Scientist: The target is the small ribosomal subunit protein bS18m from Agaricomycetidae, possibly just one domain of it: MSRMDHMIRTKPRQVAKTSRQARKTDIFYQLGIDPLSMATNASVLSEYVTEMGLIKPRLITNLTVKSQRKIGKAIRRARMMGVLPIFHKLWA

The starting binder is a nanobody: EVQLVESGGGQVETGGSLRLSCQASGSILSLTLTAWFRQRPGKEREFVATIFFRTGTLTYGSSVKGRFTISRDNAKSTVYLQMNSLKPEDTAVYYCYAFRRLRRSWGQGTQVTVSS

Here is the predicted structure of the unmutated complex.
């Protein structure tokens, strides 16, 4: 059982969640979905890239380490397949 | 923040059917996905079904596949869960869930009780 994520009264520096903490915020963990299967779903992948086309860090994504690695792989695969643009965010 | 209101819960006998509704504030077309989760007594919240709005892709948990169907009515901003062939192990609080812009929203839940 993961400890509930709770903000202490003095606000700490922003750090990425541990994978245990991230289980409650990681949609791939919660839905039981392999992030690599999202390589064909640009709308999901676009949540994880910046407007400059960079992959968002775990501080922003709130994913487990495993899911973060896999979503990065899914993004690179989607770019190779032409599903996702290489240089900037482009879809609607 | 998307607000979600579940309805349609209740008591039903084994083998029966029930339809849950989840009404979202604003248009559901702006969401990346919605989903249903459930929490059975003494257990952690578990995935039931999801719909990815832009692709229309549907995914189900293995224990409900073939018995439950997720659907939507875009005009009413509502997502449904049709539950058929209900079993006592389906007894749980069912939660509507939405994801947009890396933010999650949960409804307050609706109780489903399947009597033997």
């Amino acid at each position: 059982m993961s400890r509930m994520d709770h903000m202490i009264r003095t606000k700490p520096r922003q750090v990425a969640k541990t994978s245990r903490q991230a289980r409650k915020t990681d949609i791939f963990y919660q839905l039981g979905i392999d992030p690599l299967s999202m390589a064909t779903n640009a709308s999901v992948l676009s949540e994880y890239v910046t407007e400059m086309g960079l992959i968002k860090p775990r501080l922003i994504t709130n994913l487990t380490v495993k899911s973060q690695r896999k979503i990065g792989k899914a993004i690179r695969r989607a770019r190779m397949m032409g599903v996702l643009p290489i240089f900037h965010k482009l879809w609607a | 923040e998307v607000q979600l209101v579940e309805s349609g819960g209740g008591q039903v006998e084994t083998g029966g059917s029930l339809r849950l509704s989840c009404q979202a504030s604003g248009s559901i077309l702006s969401l990346t996905l919605t989903a249903w989760f459930r929490q059975r007594p003494g257990k952690e919240r578990e995935f039931v079904a999801t719909i990815f709005f832009r692709t229309g892709t549907l995914t189900y948990g293995s224990s409900v596949k073939g018995r439950f169907t997720i659907s939507r009515d875009n005009a009413k901003s509502t997502v449904y869960l049709q539950m058929n062939s209900l079993k006592p192990e389906d007894t749980a609080v069912y939660y509507c869930y939405a994801f947009r812009r890396l933010r999650r929203s949960w409804g307050q839940g609706t109780q489903v009780t399947v009597s033997s």

How does it sit?

Colleague: Numbering each chain sequentially, the binder's F37 and F47 cover target L31, while F52 in CDR2 lies against target I33, M38 and V44. In CDR3, F99 meets target I27 and E47, and L102 meets target E47, Y48 and I60. That glutamate also forms hydrogen bonds with binder T32 and the backbone of R101 and L102. Every structure and outcome here is computed, with no binding measured.

Scientist: What does swapping the binder's F to L at position 52 and R to K at 104 do?

Colleague: It is predicted to weaken binding. F52 covers a hydrophobic patch and R104 rests on target T25, but the variant cannot be placed reliably. Leucine may fill the patch less well, though either swap could be responsible.

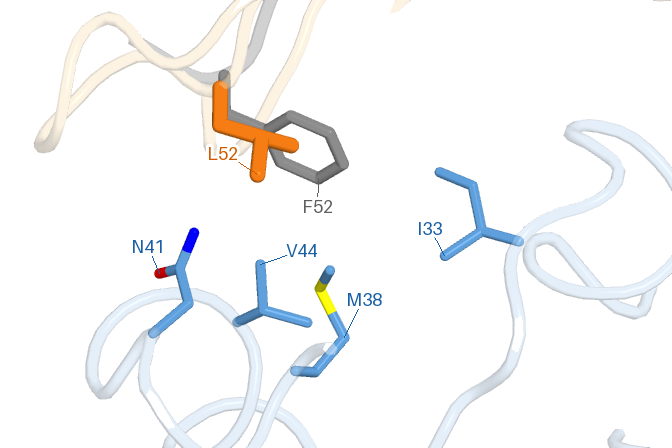
F to L at 52 beside target I33, M38 and V44, with the old side chain gray, the new one orange and the target blue. Here and below, any dashes link polar atoms that lie close in one sampled model; the text follows the consensus of the predictions, so the two can differ.

Scientist: And R to N at position 101?

Colleague: That is predicted to be advantageous, and it becomes the current lead. Both residues bond to target E47 through their backbone, so the contacts don't explain the gain.

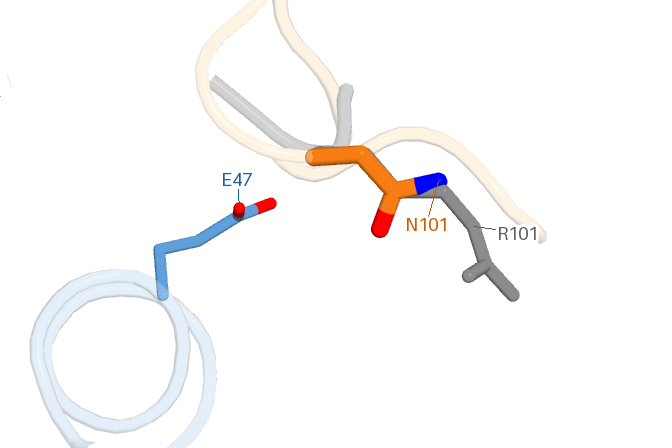
R to N at 101 beside target E47.

Scientist: What about N back to R at 101, with L to R at 102?

Colleague: The pair is predicted to be severely damaging, leaving no dependable binding arrangement. The starting design docks with R101, so suspicion falls on 102, where a charged side chain probably suits target Y48 and I60 less well than leucine.

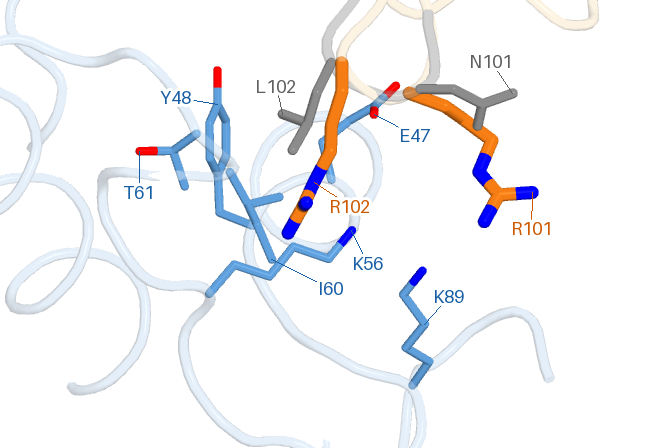
N to R at 101 and L to R at 102, overlaid on the earlier pose, near target E47, Y48 and I60.

Scientist: Suppose L goes to Y at position 33, in CDR1?

Colleague: Expect a much weaker binder. In the current lead, L33 lies against target L31; with tyrosine, the docking becomes uncertain. The larger, more polar ring may not fit there.

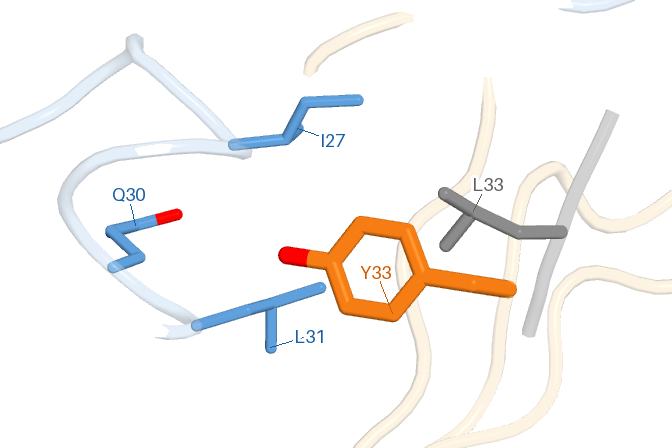
L to Y at 33 near target I27, Q30 and L31.

Scientist: How about F to L at 99 with R to V at 104?

Colleague: This step is predicted to weaken binding greatly, and no trustworthy complex emerges. It removes the ring against target I27 and E47 and shortens the side chain reaching target T25. Lost packing is plausible, but the two effects can't be separated.

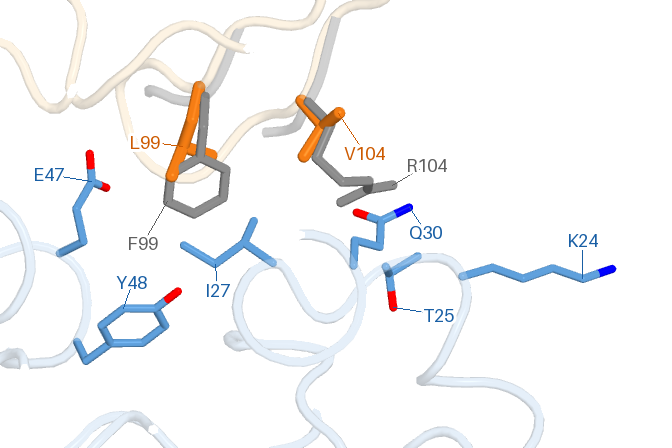
F to L at 99 and R to V at 104, overlaid on the earlier pose, near target T25, I27 and E47.

Scientist: And T to R at 32 with A to T at 35?

Colleague: These CDR1 swaps are predicted to be very damaging, with the binder's placement unresolved. T32 touches target V44 and bonds to E47, while A35 only grazes target L31. Arginine might seem a natural partner for glutamate, but either larger residue could crowd the interface.

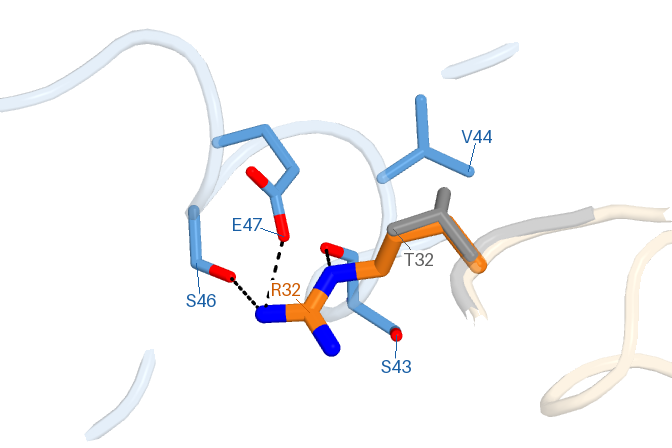
T to R at 32 near target S43, V44 and E47.

Scientist: What happens with N to P at 101?

Colleague: Binding is predicted to weaken sharply, and no reliable fit is found. Proline lacks a backbone amide hydrogen and restricts the loop's shape, either of which could break the backbone bond to target E47.

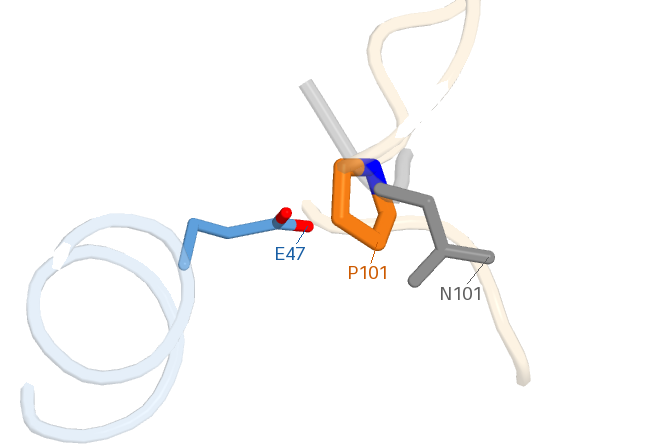
N to P at 101, overlaid on the earlier pose, beside target E47.

Scientist: Take Y to F at 97 with R to Y at 104.

Colleague: That is expected to be a weaker binder. Without its hydroxyl, residue 97 trades a hydrogen bond to target Q30 for contact with I27. Y104 still rests on target T25, but binder L33 loses its contact with target L31. Neither swap can be blamed alone.

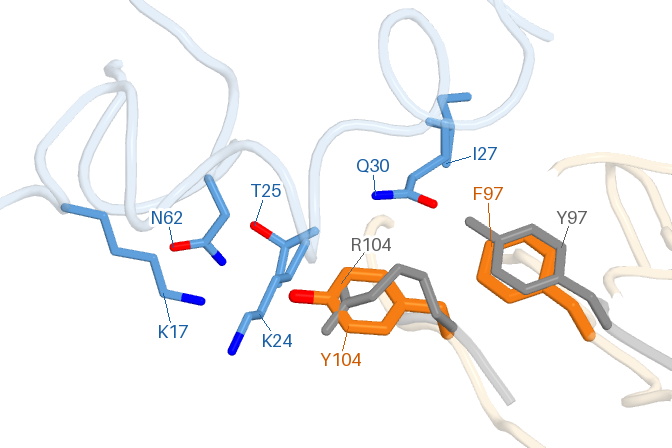
Y to F at 97 and R to Y at 104 near target T25, I27 and Q30.

Scientist: What of R to H at 54 with Y to R at 97?

Colleague: The prediction is a large loss of binding. In the current lead, R54 leans on target S43 and Y97 bonds to target Q30. The variant has no credible docking, so the cause stays open.

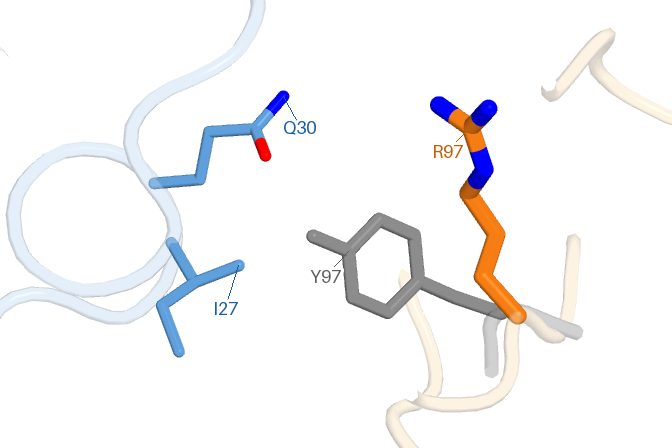
Y to R at 97, overlaid on the earlier pose, near target I27 and Q30.

Scientist: And L to N at 33?

Colleague: It is predicted to be highly damaging, with no settled placement. Asparagine is close to leucine in size but polar, a poor match for target L31. Together with tyrosine's result, this suggests that both shape and hydrophobicity matter here.

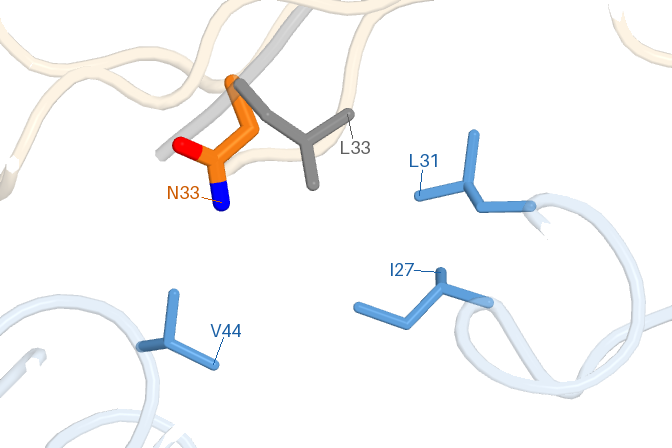
L to N at 33, overlaid on the earlier pose, near target I27, L31 and V44.

Scientist: What does S to R at 30 do?

Colleague: It is predicted to be tolerated, with about the same binding, and the current lead keeps serine. Neither residue makes lasting contact with the target, which probably explains the indifference at this CDR1 position.

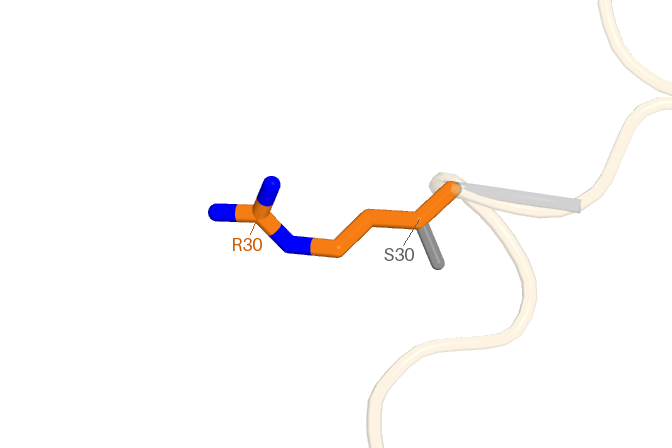
S to R at 30, with no target residue close enough to draw.

Scientist: How does F to Y at 99 fare?

Colleague: A far weaker binder is expected, and its position on the target is uncertain. The swap adds only a hydroxyl to the ring against target I27 and E47, so that site may lack room or a bonding partner for it.

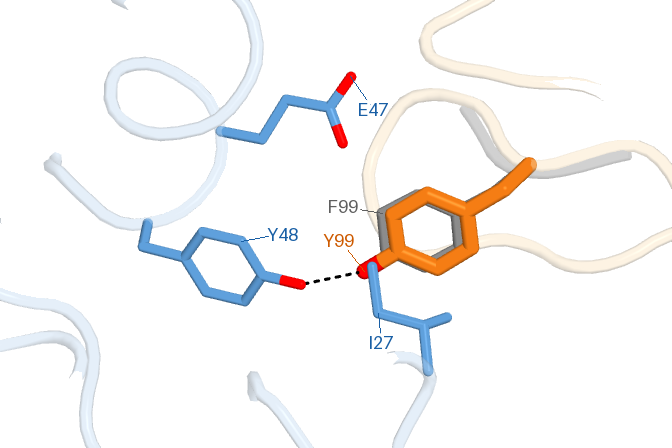
F to Y at 99 near target I27, E47 and Y48.

Scientist: And R to G at 54 with R to Q at 104?

Colleague: This step is predicted to strengthen binding, and both swaps join N101 in the current lead. G54 only brushes target N41 and S43, giving up arginine's closer contact with S43. Where R104 rests on target T25, Q104 bonds to the backbone of target K24, while binder Y97 loses its bond to target Q30. The neutral amide may suit that exposed backbone, though glycine could also contribute.

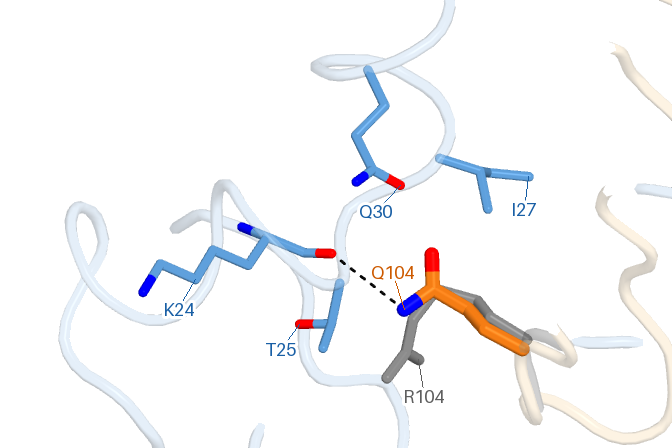
R to Q at 104 near target K24, T25, I27 and Q30.

Scientist: What about F to T at 99?

Colleague: That is predicted to weaken binding drastically. Threonine scarcely reaches target I27 and loses the packing on E47, probably being too small to replace the ring. Binder Q104 also shifts its bond from the backbone of target K24 to that of T25.

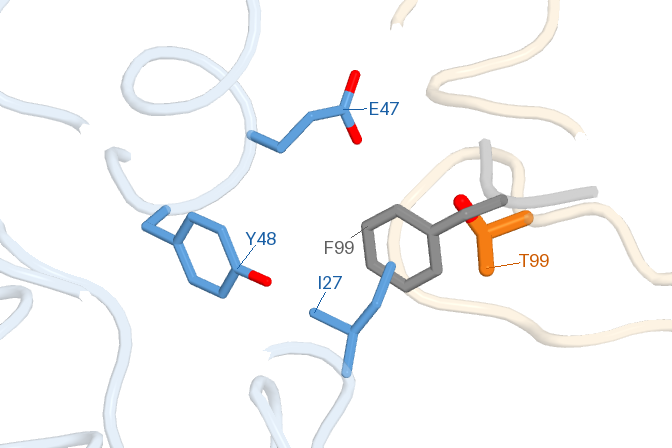
F to T at 99 near target I27, E47 and Y48.

Scientist: Suppose F goes to I at 53 and Y to N at 97?

Colleague: The result is expected to be a stronger binder and becomes the current lead. Position 53 has no persistent target contact either way. Y97 by now only skims target I27 and Q30, and N97 skims just I27. Elsewhere, binder L33 and Q104 gain packing on target I27, and Q104's bond moves from the backbone of target K24 to T25. A smaller residue at 97 may let its neighbours settle closer, but neither swap is tested alone.

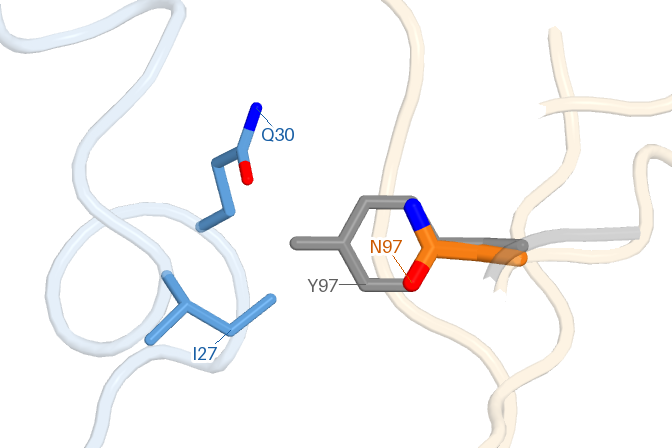
Y to N at 97 near target I27 and Q30.

Scientist: And F to W at 99?

Colleague: It is predicted to be damaging. Tryptophan keeps contact with target I27 but exchanges E47 for T25, and binder N101 loses its backbone bond to E47. Binder Q104 leaves target I27 and bonds to K24 again instead of T25. Although binder L33 regains target L31, the bigger ring seems to displace CDR3.

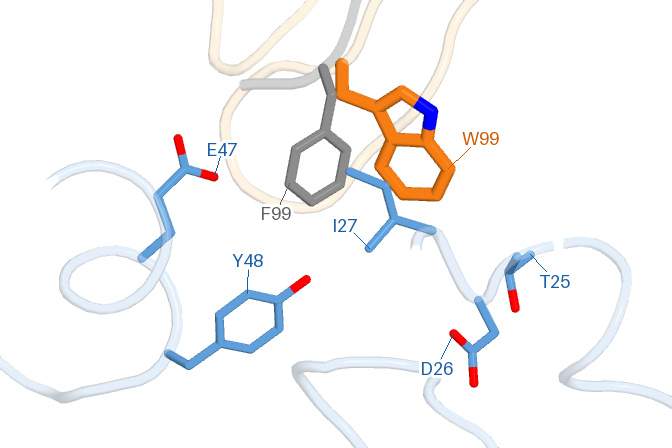
F to W at 99 near target T25, I27 and E47.

Scientist: Which design comes out best overall?

Colleague: The one carrying I53, G54, N97, N101 and Q104: EVQLVESGGGQVETGGSLRLSCQASGSILSLTLTAWFRQRPGKEREFVATIFIGTGTLTYGSSVKGRFTISRDNAKSTVYLQMNSLKPEDTAVYYCNAFRNLRQSWGQGTQVTVSS

It is expected to be a far stronger binder than the starting design, and its interface is modelled with confidence.

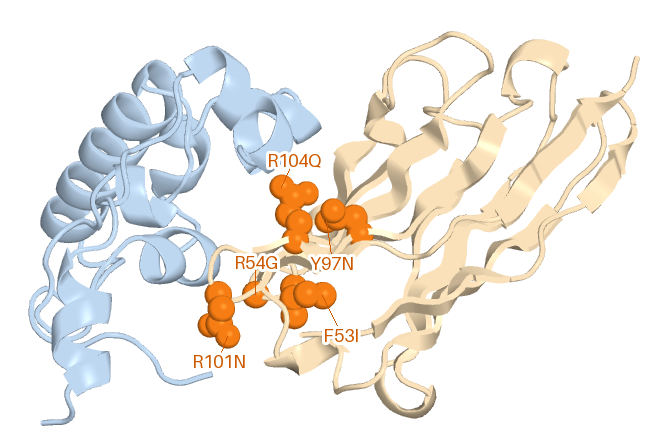
The whole final complex, with the target pale blue, the binder pale orange and side chains that differ from the start as orange spheres.

Scientist: So what does this target want from a binder?

Colleague: The predictions favor hydrophobic cover combined with hydrogen bonds to target E47. Binder F37, F47 and T50 cover target L31, F52 covers target I33, M38 and V44, and L102 covers target Y48 and I60. Against target I27, they favor leucine at 33 and specifically phenylalanine at 99, where smaller, larger and hydroxyl-bearing replacements all fare worse. Target E47 is held by binder T32 and the backbone at 101 and 102, with asparagine preferred at 101. Glutamine at 104 bonds to target Q30 and the backbone of T25. It is favored alongside small residues at 54 and 97, though all three come from paired swaps.

The predictions argue against proline at 101, tyrosine or asparagine at 33, arginine at 102, and enlarging 32 and 35 together.